User: The target is a bacterial AraC-family helix-turn-helix regulatory protein from Bacteroidales, with this sequence: MSSTAYSSTNSTVESNEPVSKVYTYLFNHYKEKITLREIADYVKQNPSALCRYFRQRTDKSIFQCLAEIRVEHACKLLSYSNLSVSQIAYESGYGNVPYFIKQFESVTQHTPKEYRNQIENIK

The starting design is a 68-residue minibinder: SEEEEEREEKIFKALLEMFQKAKIFFKKNDRDFAKSKKKVNPGFGSKIVAKIQLSMYLRLLRVFLRDN

Computed backbone of the complex, before any changes:
């Protein structure tokens, strides 16, 4: 028996699912300064509505998820380069080194200095 | 039925697409550091990085499953 001419589809929503679009934007732009307006424009959503939707679906803010992406990159820089913590902050998209350190510690449970010490097995 | 099967397939394809985008992102970073000669503690950094990556994958999975 065929249904009544259409599926109850949110396929356009799922293929254009806002969380997925946010992540696409973050993966492509995490090294740059990012504003909520830029993300909202990309997703084609009102900024406040997007924030509310994103947190409802993920239990995290957009900028907490951005921090995960940036910190994951920073971990690799700490492991495989000799760049200073300051240089790594800027290469990971942060304009403020103390803020980078706070975000890095929040995500990894280590300061960047502690992380590098553990990586290098200096102790 | 057929309608539900098509919807489930579409959701699954969207999830796979996002997993591939995340995988491409993580692989690009790995490739950029493949030539490093720096010695590193085996296991410490990879555990932390893996936890961050897994958290992202699980978050994406949860978003798609919540709609169903």
């Amino acid at each position: 028996m065929s249904s009544t001419a259409y599926s109850s589809t949110n396929s356009t929503v799922e293929s254009n699912e806002p969380v997925s679009k946010v992540y696409t934007y973050l993966f492509n732009h995490y090294k740059e300064k990012i504003t909520l307006r830029e993300i909202a424009d990309y997703v084609k959503q009102n900024p406040s509505a997007l924030c509310r939707y994103f947190r409802q679906r993920t239990d995290k803010s957009i900028f907490q998820c951005l921090a995960e992406i940036r910190v994951e990159h920073a971990c690799k820089l700490l492991s495989y380069s000799n760049l200073s913590v300051s240089q790594i902050a800027y290469e990971s998209g942060y304009g403020n080194v103390p803020y980078f350190i706070k975000q890095f510690e929040s995500v990894t449970q280590h300061t960047p200095k502690e992380y590098r010490n553990q990586i290098e097995n200096i102790k | 039925s057929e309608e539900e099967e098509e919807r489930e397939e579409k959701i699954f394809k969207a999830l796979l697409e996002m997993f591939q985008k995340a995988k491409i992102f993580f692989k690009k970073n790995d490739r950029d550091f493949a030539k490093s000669k720096k010695k590193v503690n085996p296991g410490f950094g990879s555990k932390i990085v893996a936890k961050i990556q897994l958290s992202m994958y699980l978050r994406l999975l949860r978003v798609f499953l919540r709609d169903n």

Where do they meet?

Model: The binder's two helices and connecting loop cover a mostly helical site, including the target's Tyr23 and Phe27, its stretch from Glu68 to Tyr80, and its Tyr115 and Ile119. All structures and binding outcomes here are computed, not measured. Each mutant alters the binder and is compared with the parent, the best design so far.

User: How would you categorise Gly43Pro with Arg66Thr?

Model: Affinity-neutral, by prediction, so the parent stays. Position 43 has no steady contact either way. Thr66 still hydrogen-bonds to target Arg57 but gives up arginine's bond to target Gln56 and salt bridge to target Asp59, suggesting that these peripheral links are dispensable.

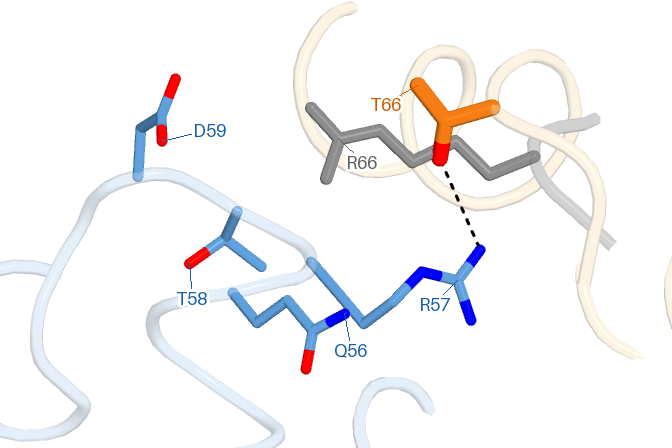
Arg66Thr near target Gln56, Arg57 and Asp59, with the old side chain gray, the new one orange and target residues blue. The close-ups each come from a single predicted structure, whose polar contacts are dashed; a bond that most other predictions lack is treated as absent in the text.

User: Does Ile52Arg with Asp67Asn strengthen binding?

Model: No, predicted binding is far weaker, and no reliable pose emerges. The parent's Ile52 nestles against target Glu68, Glu72 and Val107, while Asp67 pairs with target Arg57. Despite the nearby acids, arginine may fit poorly where a compact hydrophobe sits, though either mutation could be responsible.

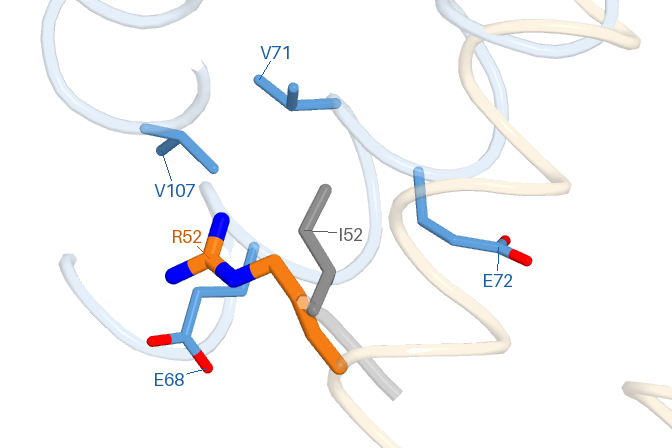
Ile52Arg laid onto the parent's pose, near target Glu68, Glu72 and Val107.

User: Does Phe33Asp with Met56Tyr leave binding unchanged?

Model: No, predicted binding falls sharply, and the binder cannot be placed with confidence. Phe33 normally covers target Lys76, Leu77 and Tyr80, and Met56 lies against target Glu68 and Ile69. Aspartate removes a broad nonpolar surface, while tyrosine may be too rigid to replace methionine.

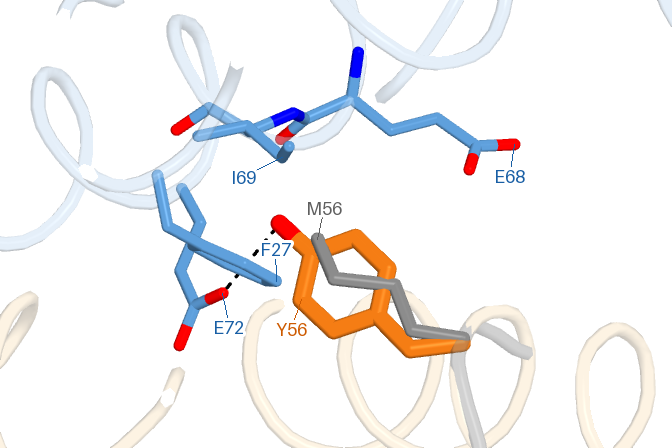
Met56Tyr near target Phe27, Glu68, Ile69 and Glu72.

User: Is binding gained or reduced with Glu3His and Ile52Lys?

Model: Greatly reduced in the prediction, again without a dependable pose. Glu3 has no steady target contact, so suspicion falls on position 52. Both long, positive replacements there accompany a collapse, suggesting that close nonpolar packing matters more than matching the target's charge.

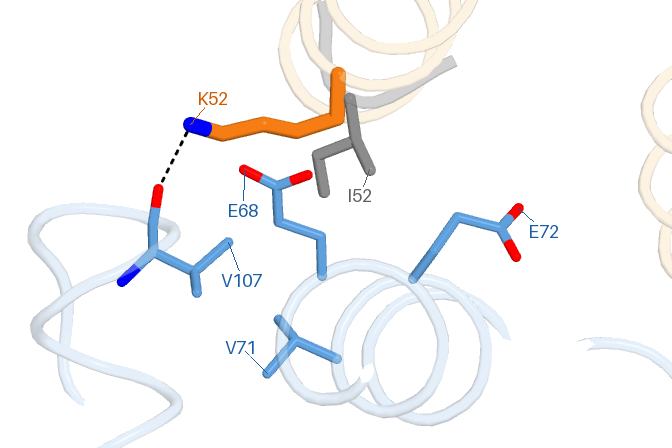
Ile52Lys near target Glu68, Val71, Glu72 and Val107.

User: Should Phe33His with Phe44Leu go into affinity maturation?

Model: No, the pair is predicted to undermine binding. His33 keeps target Tyr80 but loses Lys76 and Leu77. Leu44 keeps target Gln118 but loses His110, Tyr115 and Ile119. Both smaller side chains cover less of the target, which probably explains the decline.

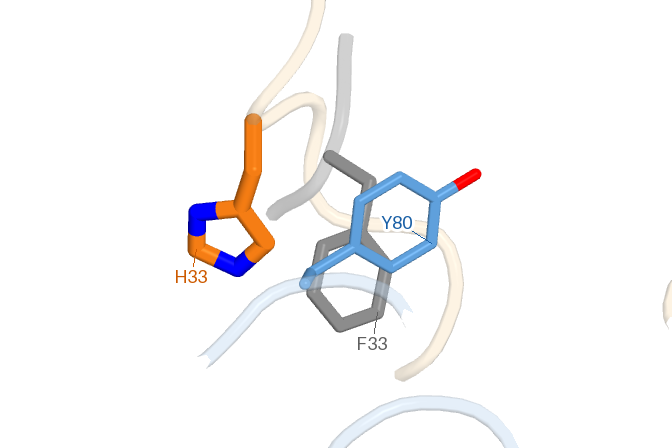
Phe33His near target Tyr80, with the old binder laid onto the new pose.

User: Which category fits Lys10Leu with Ala22Val?

Model: Affinity-neutral in the model, and the parent is kept. Position 10 makes no lasting contact as either residue. Valine at 22 meets target Phe27 just as alanine does, so its extra bulk reaches no new partner.

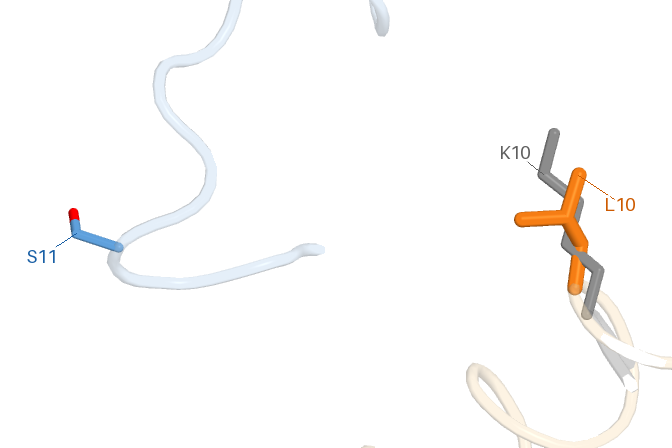
Lys10Leu near target Ser11.

User: Does Phe33Gly with Arg59His tighten the binder's hold?

Model: No, the predicted hold is much weaker, with no trustworthy pose. Glycine removes the ring at 33 and can destabilise a helix. The parent's Arg59 hydrogen-bonds to target Tyr23 and forms a salt bridge with target Glu68, a double role that shorter, mostly neutral histidine is unlikely to fill. Their shares of the loss are unclear.

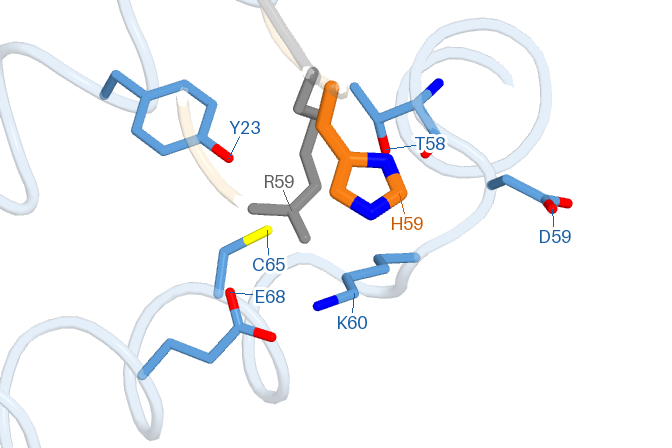
Arg59His near target Tyr23, Thr58, Lys60, Cys65 and Glu68.

User: Is binding unchanged by Asn29Glu with Val49Thr?

Model: No, predicted binding goes up, and this mutant becomes the parent. Asn29 hydrogen-bonds to target Glu72, whereas Glu29 bonds to target His73 and forms a salt bridge with target Lys76, apparently offsetting repulsion from Glu72. Thr49, similar in shape to valine, keeps target Glu72 and Cys75 and adds Lys76. Either mutation could supply the gain.

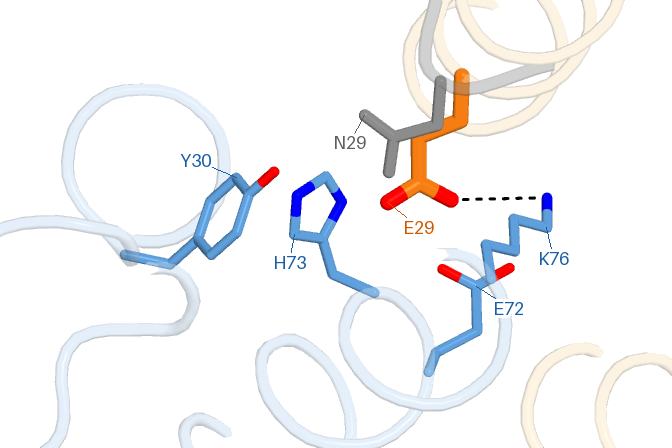
Asn29Glu near target Tyr30, Glu72, His73 and Lys76.

User: Do Leu60Ile and Asn68Gln gain or lose binding?

Model: Neither, as predicted binding holds about level, so they are not carried forward. Ile60 loses leucine's contact with target Tyr23, but the binder's Met18 picks up that ring, perhaps compensating. Position 68 has no steady partner before or after.

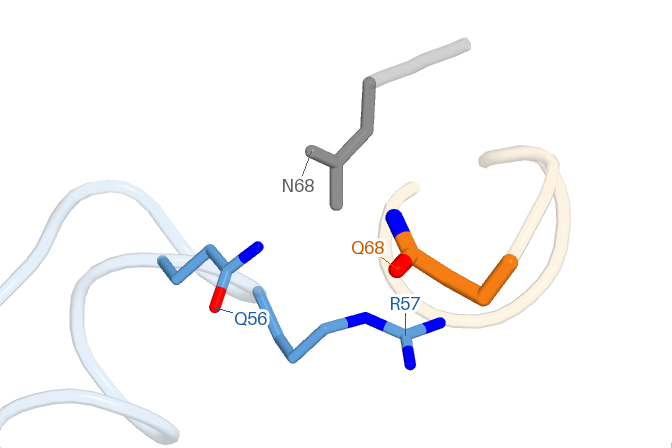
Asn68Gln near target Gln56 and Arg57, with the old binder laid onto the new pose.

User: Is Gly43Pro with Asn68Gln worth taking into maturation?

Model: No, it is expected to weaken binding. Neither position contacts the target steadily, and each mutation has appeared in a neutral mutant, so the cause is uncertain. The binder's Lys38 does lose its hydrogen bond to the backbone of target Leu78, hinting at a disturbed loop.

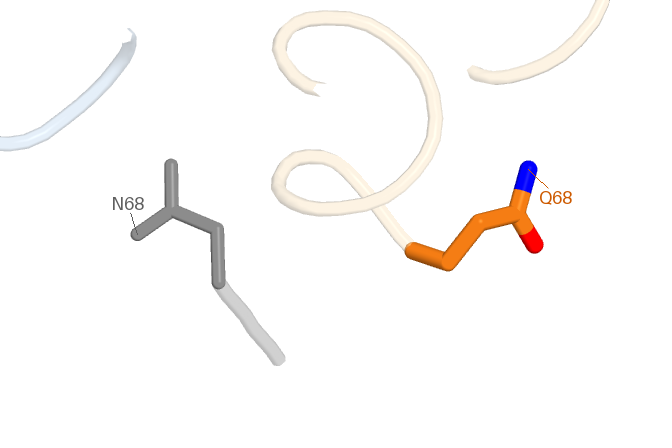
Asn68Gln with the old binder laid onto the new pose and no target residue close enough to draw.

User: How would you classify Gly45Asp with Gln53Arg?

Model: Affinity-reducing, according to the prediction. Asp45 only grazes target Tyr115, much as glycine does. Arg53 replaces a hydrogen bond to target Glu72 with a salt bridge, but also brings positive charge near target Lys76, whose bridge to the binder's Glu29 disappears. The new charge pair may cost more than it returns.

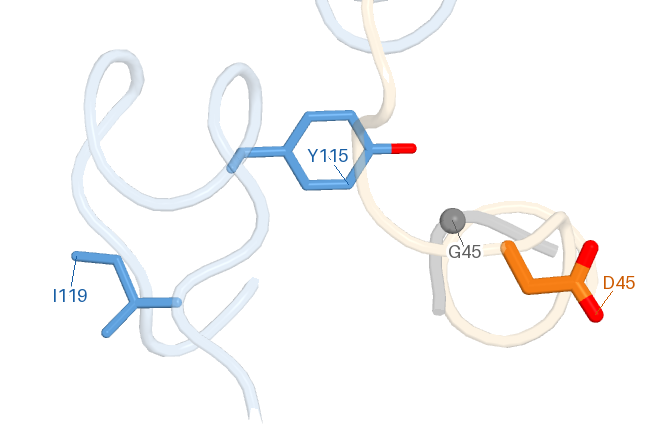
Gly45Asp near target Tyr115 and Ile119.

User: Does Phe33Ala with Asn68Gln make binding stronger?

Model: No, modelled binding gets weaker. Alanine retains only target Tyr80, giving up His73, Lys76 and Leu77, and the binder's Glu29 loses its salt bridge. Gln68 merely brushes target Arg57, so the missing ring is the likelier cause.

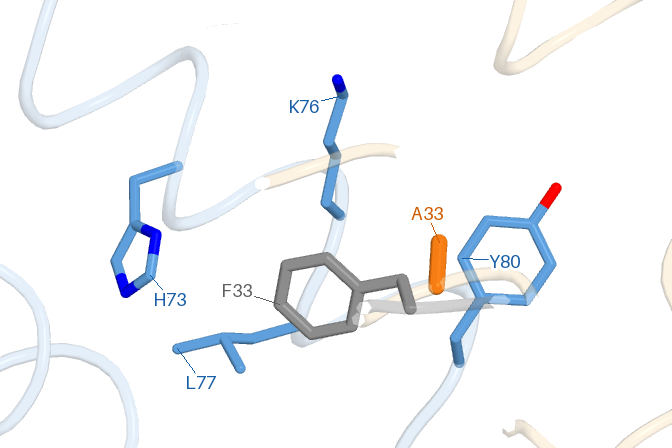
Phe33Ala near target His73, Lys76, Leu77 and Tyr80.

User: Does binding stay the same with Phe33Ala and Gly45Asp?

Model: No, predicted binding drops steeply. Ala33 again reaches only target Tyr80. Asp45 hydrogen-bonds to target Ser79 and presses against target Tyr115 and Ile119, but the pose shifts, and the binder's Ala22 and Phe25 leave target Phe27. With Phe33 gone, a side chain at 45 may push the binder out of place more easily.

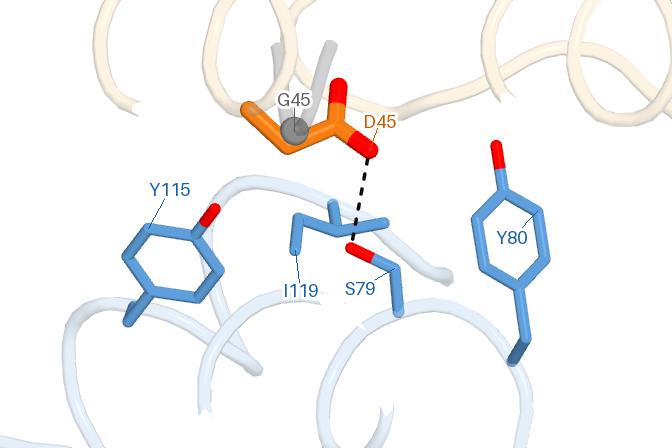
Gly45Asp near target Ser79, Tyr80, Tyr115 and Ile119.

User: Is affinity gained or lost with Gln20Asp and Lys38Ser?

Model: Lost, and by a wide margin in the prediction. Position 20 has no steady contact. Lys38, however, hydrogen-bonds to the backbone of target Leu78 and Ser81 and forms a salt bridge with target Glu120. Short, uncharged serine only skims target Tyr80, probably leaving the loop poorly anchored.

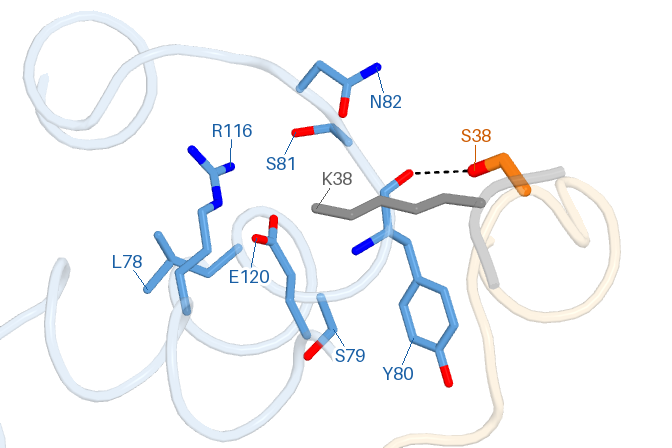
Lys38Ser near target Leu78, Tyr80, Ser81 and Glu120.

User: Should maturation include Ala22Met with Phe64Leu?

Model: Yes, the pair is predicted to boost binding and becomes the parent. Met22 reaches target Tyr23 as well as Phe27, which neither alanine nor valine does, and the binder's Met18 also settles against both rings. Leu64 gives up phenylalanine's contact with target Glu17. Fuller packing around the rings is the likely benefit, though the mutations are not tested separately.

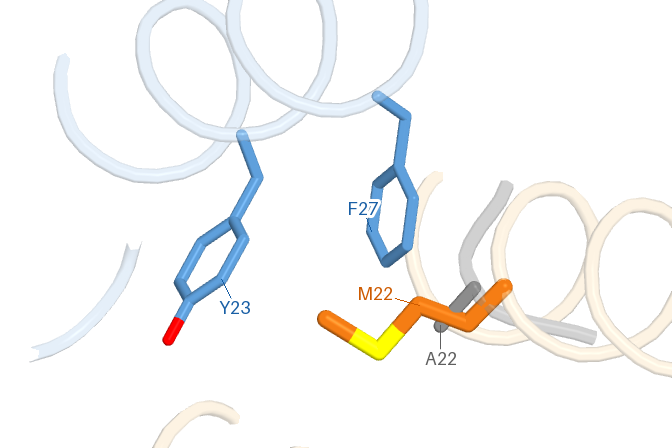
Ala22Met near target Tyr23 and Phe27.

User: What category does Arg59Ile with Asp67Gln fall into?

Model: Affinity-reducing, as computed. Ile59 touches target Tyr23 and Thr58 but cannot supply arginine's hydrogen bond to Tyr23 or salt bridge to target Glu68. Position 67 hardly meets target Arg57 in either form, so the lost polar links at 59 probably matter more.

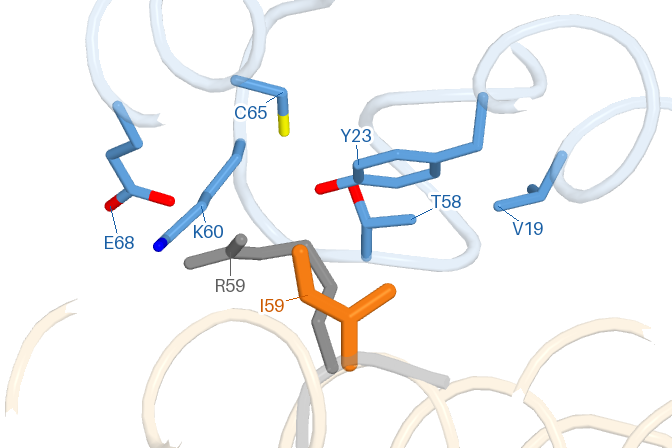
Arg59Ile near target Tyr23, Thr58, Lys60, Cys65 and Glu68.

User: Does Asn41Ser with Arg62Pro improve the grip?

Model: No, the predicted grip weakens. Ser41 keeps the backbone hydrogen bond to target Ile119 but loses asparagine's bond to target Asn121. Arg62 has little contact to lose, yet proline may distort its helix, since the binder's nearby Arg59, Val63 and Arg66 all lose polar links.

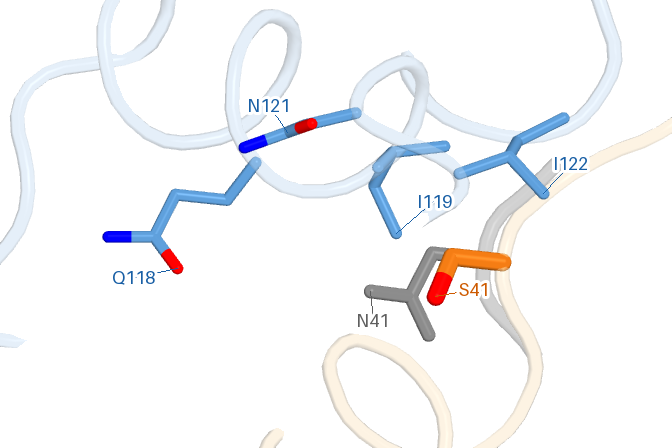
Asn41Ser near target Gln118, Ile119, Asn121 and Ile122.

User: Which design comes out best?

Model: The one carrying Ala22Met, Asn29Glu, Val49Thr and Phe64Leu, which has a confidently modelled interface and is predicted to bind far better than the start: SEEEEEREEKIFKALLEMFQKMKIFFKKEDRDFAKSKKKVNPGFGSKITAKIQLSMYLRLLRVLLRDN

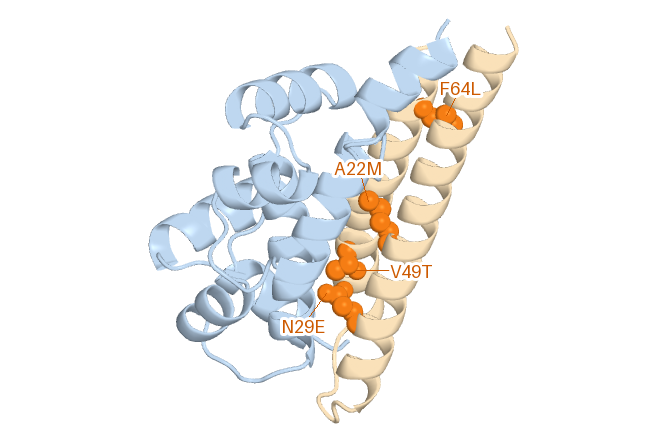
The final complex, with the target pale blue, the binder pale orange and side chains that differ from the start as orange spheres.

User: What does this target want from a binder?

Model: The predictions favor broad nonpolar contacts held in place by well-positioned charges, although paired mutations leave individual credit uncertain. On the binder, that means phenylalanine at 33 against target Leu77 and Tyr80, phenylalanine at 44 against target Tyr115 and Ile119, a compact hydrophobe at 52, and flexible methionine at 22 beside target Tyr23 and Phe27.

They also favor binder Lys38 reaching target Glu120 and the nearby backbone, Arg59 linking target Tyr23 and Glu68, and Glu29 with Thr49 around target Lys76. They disfavor shrinking either phenylalanine, shortening Lys38 or Arg59, adding positive charge at 52 or 53, and placing aspartate at 45 or proline at 62. A new salt bridge seems to help only when the surrounding contacts survive.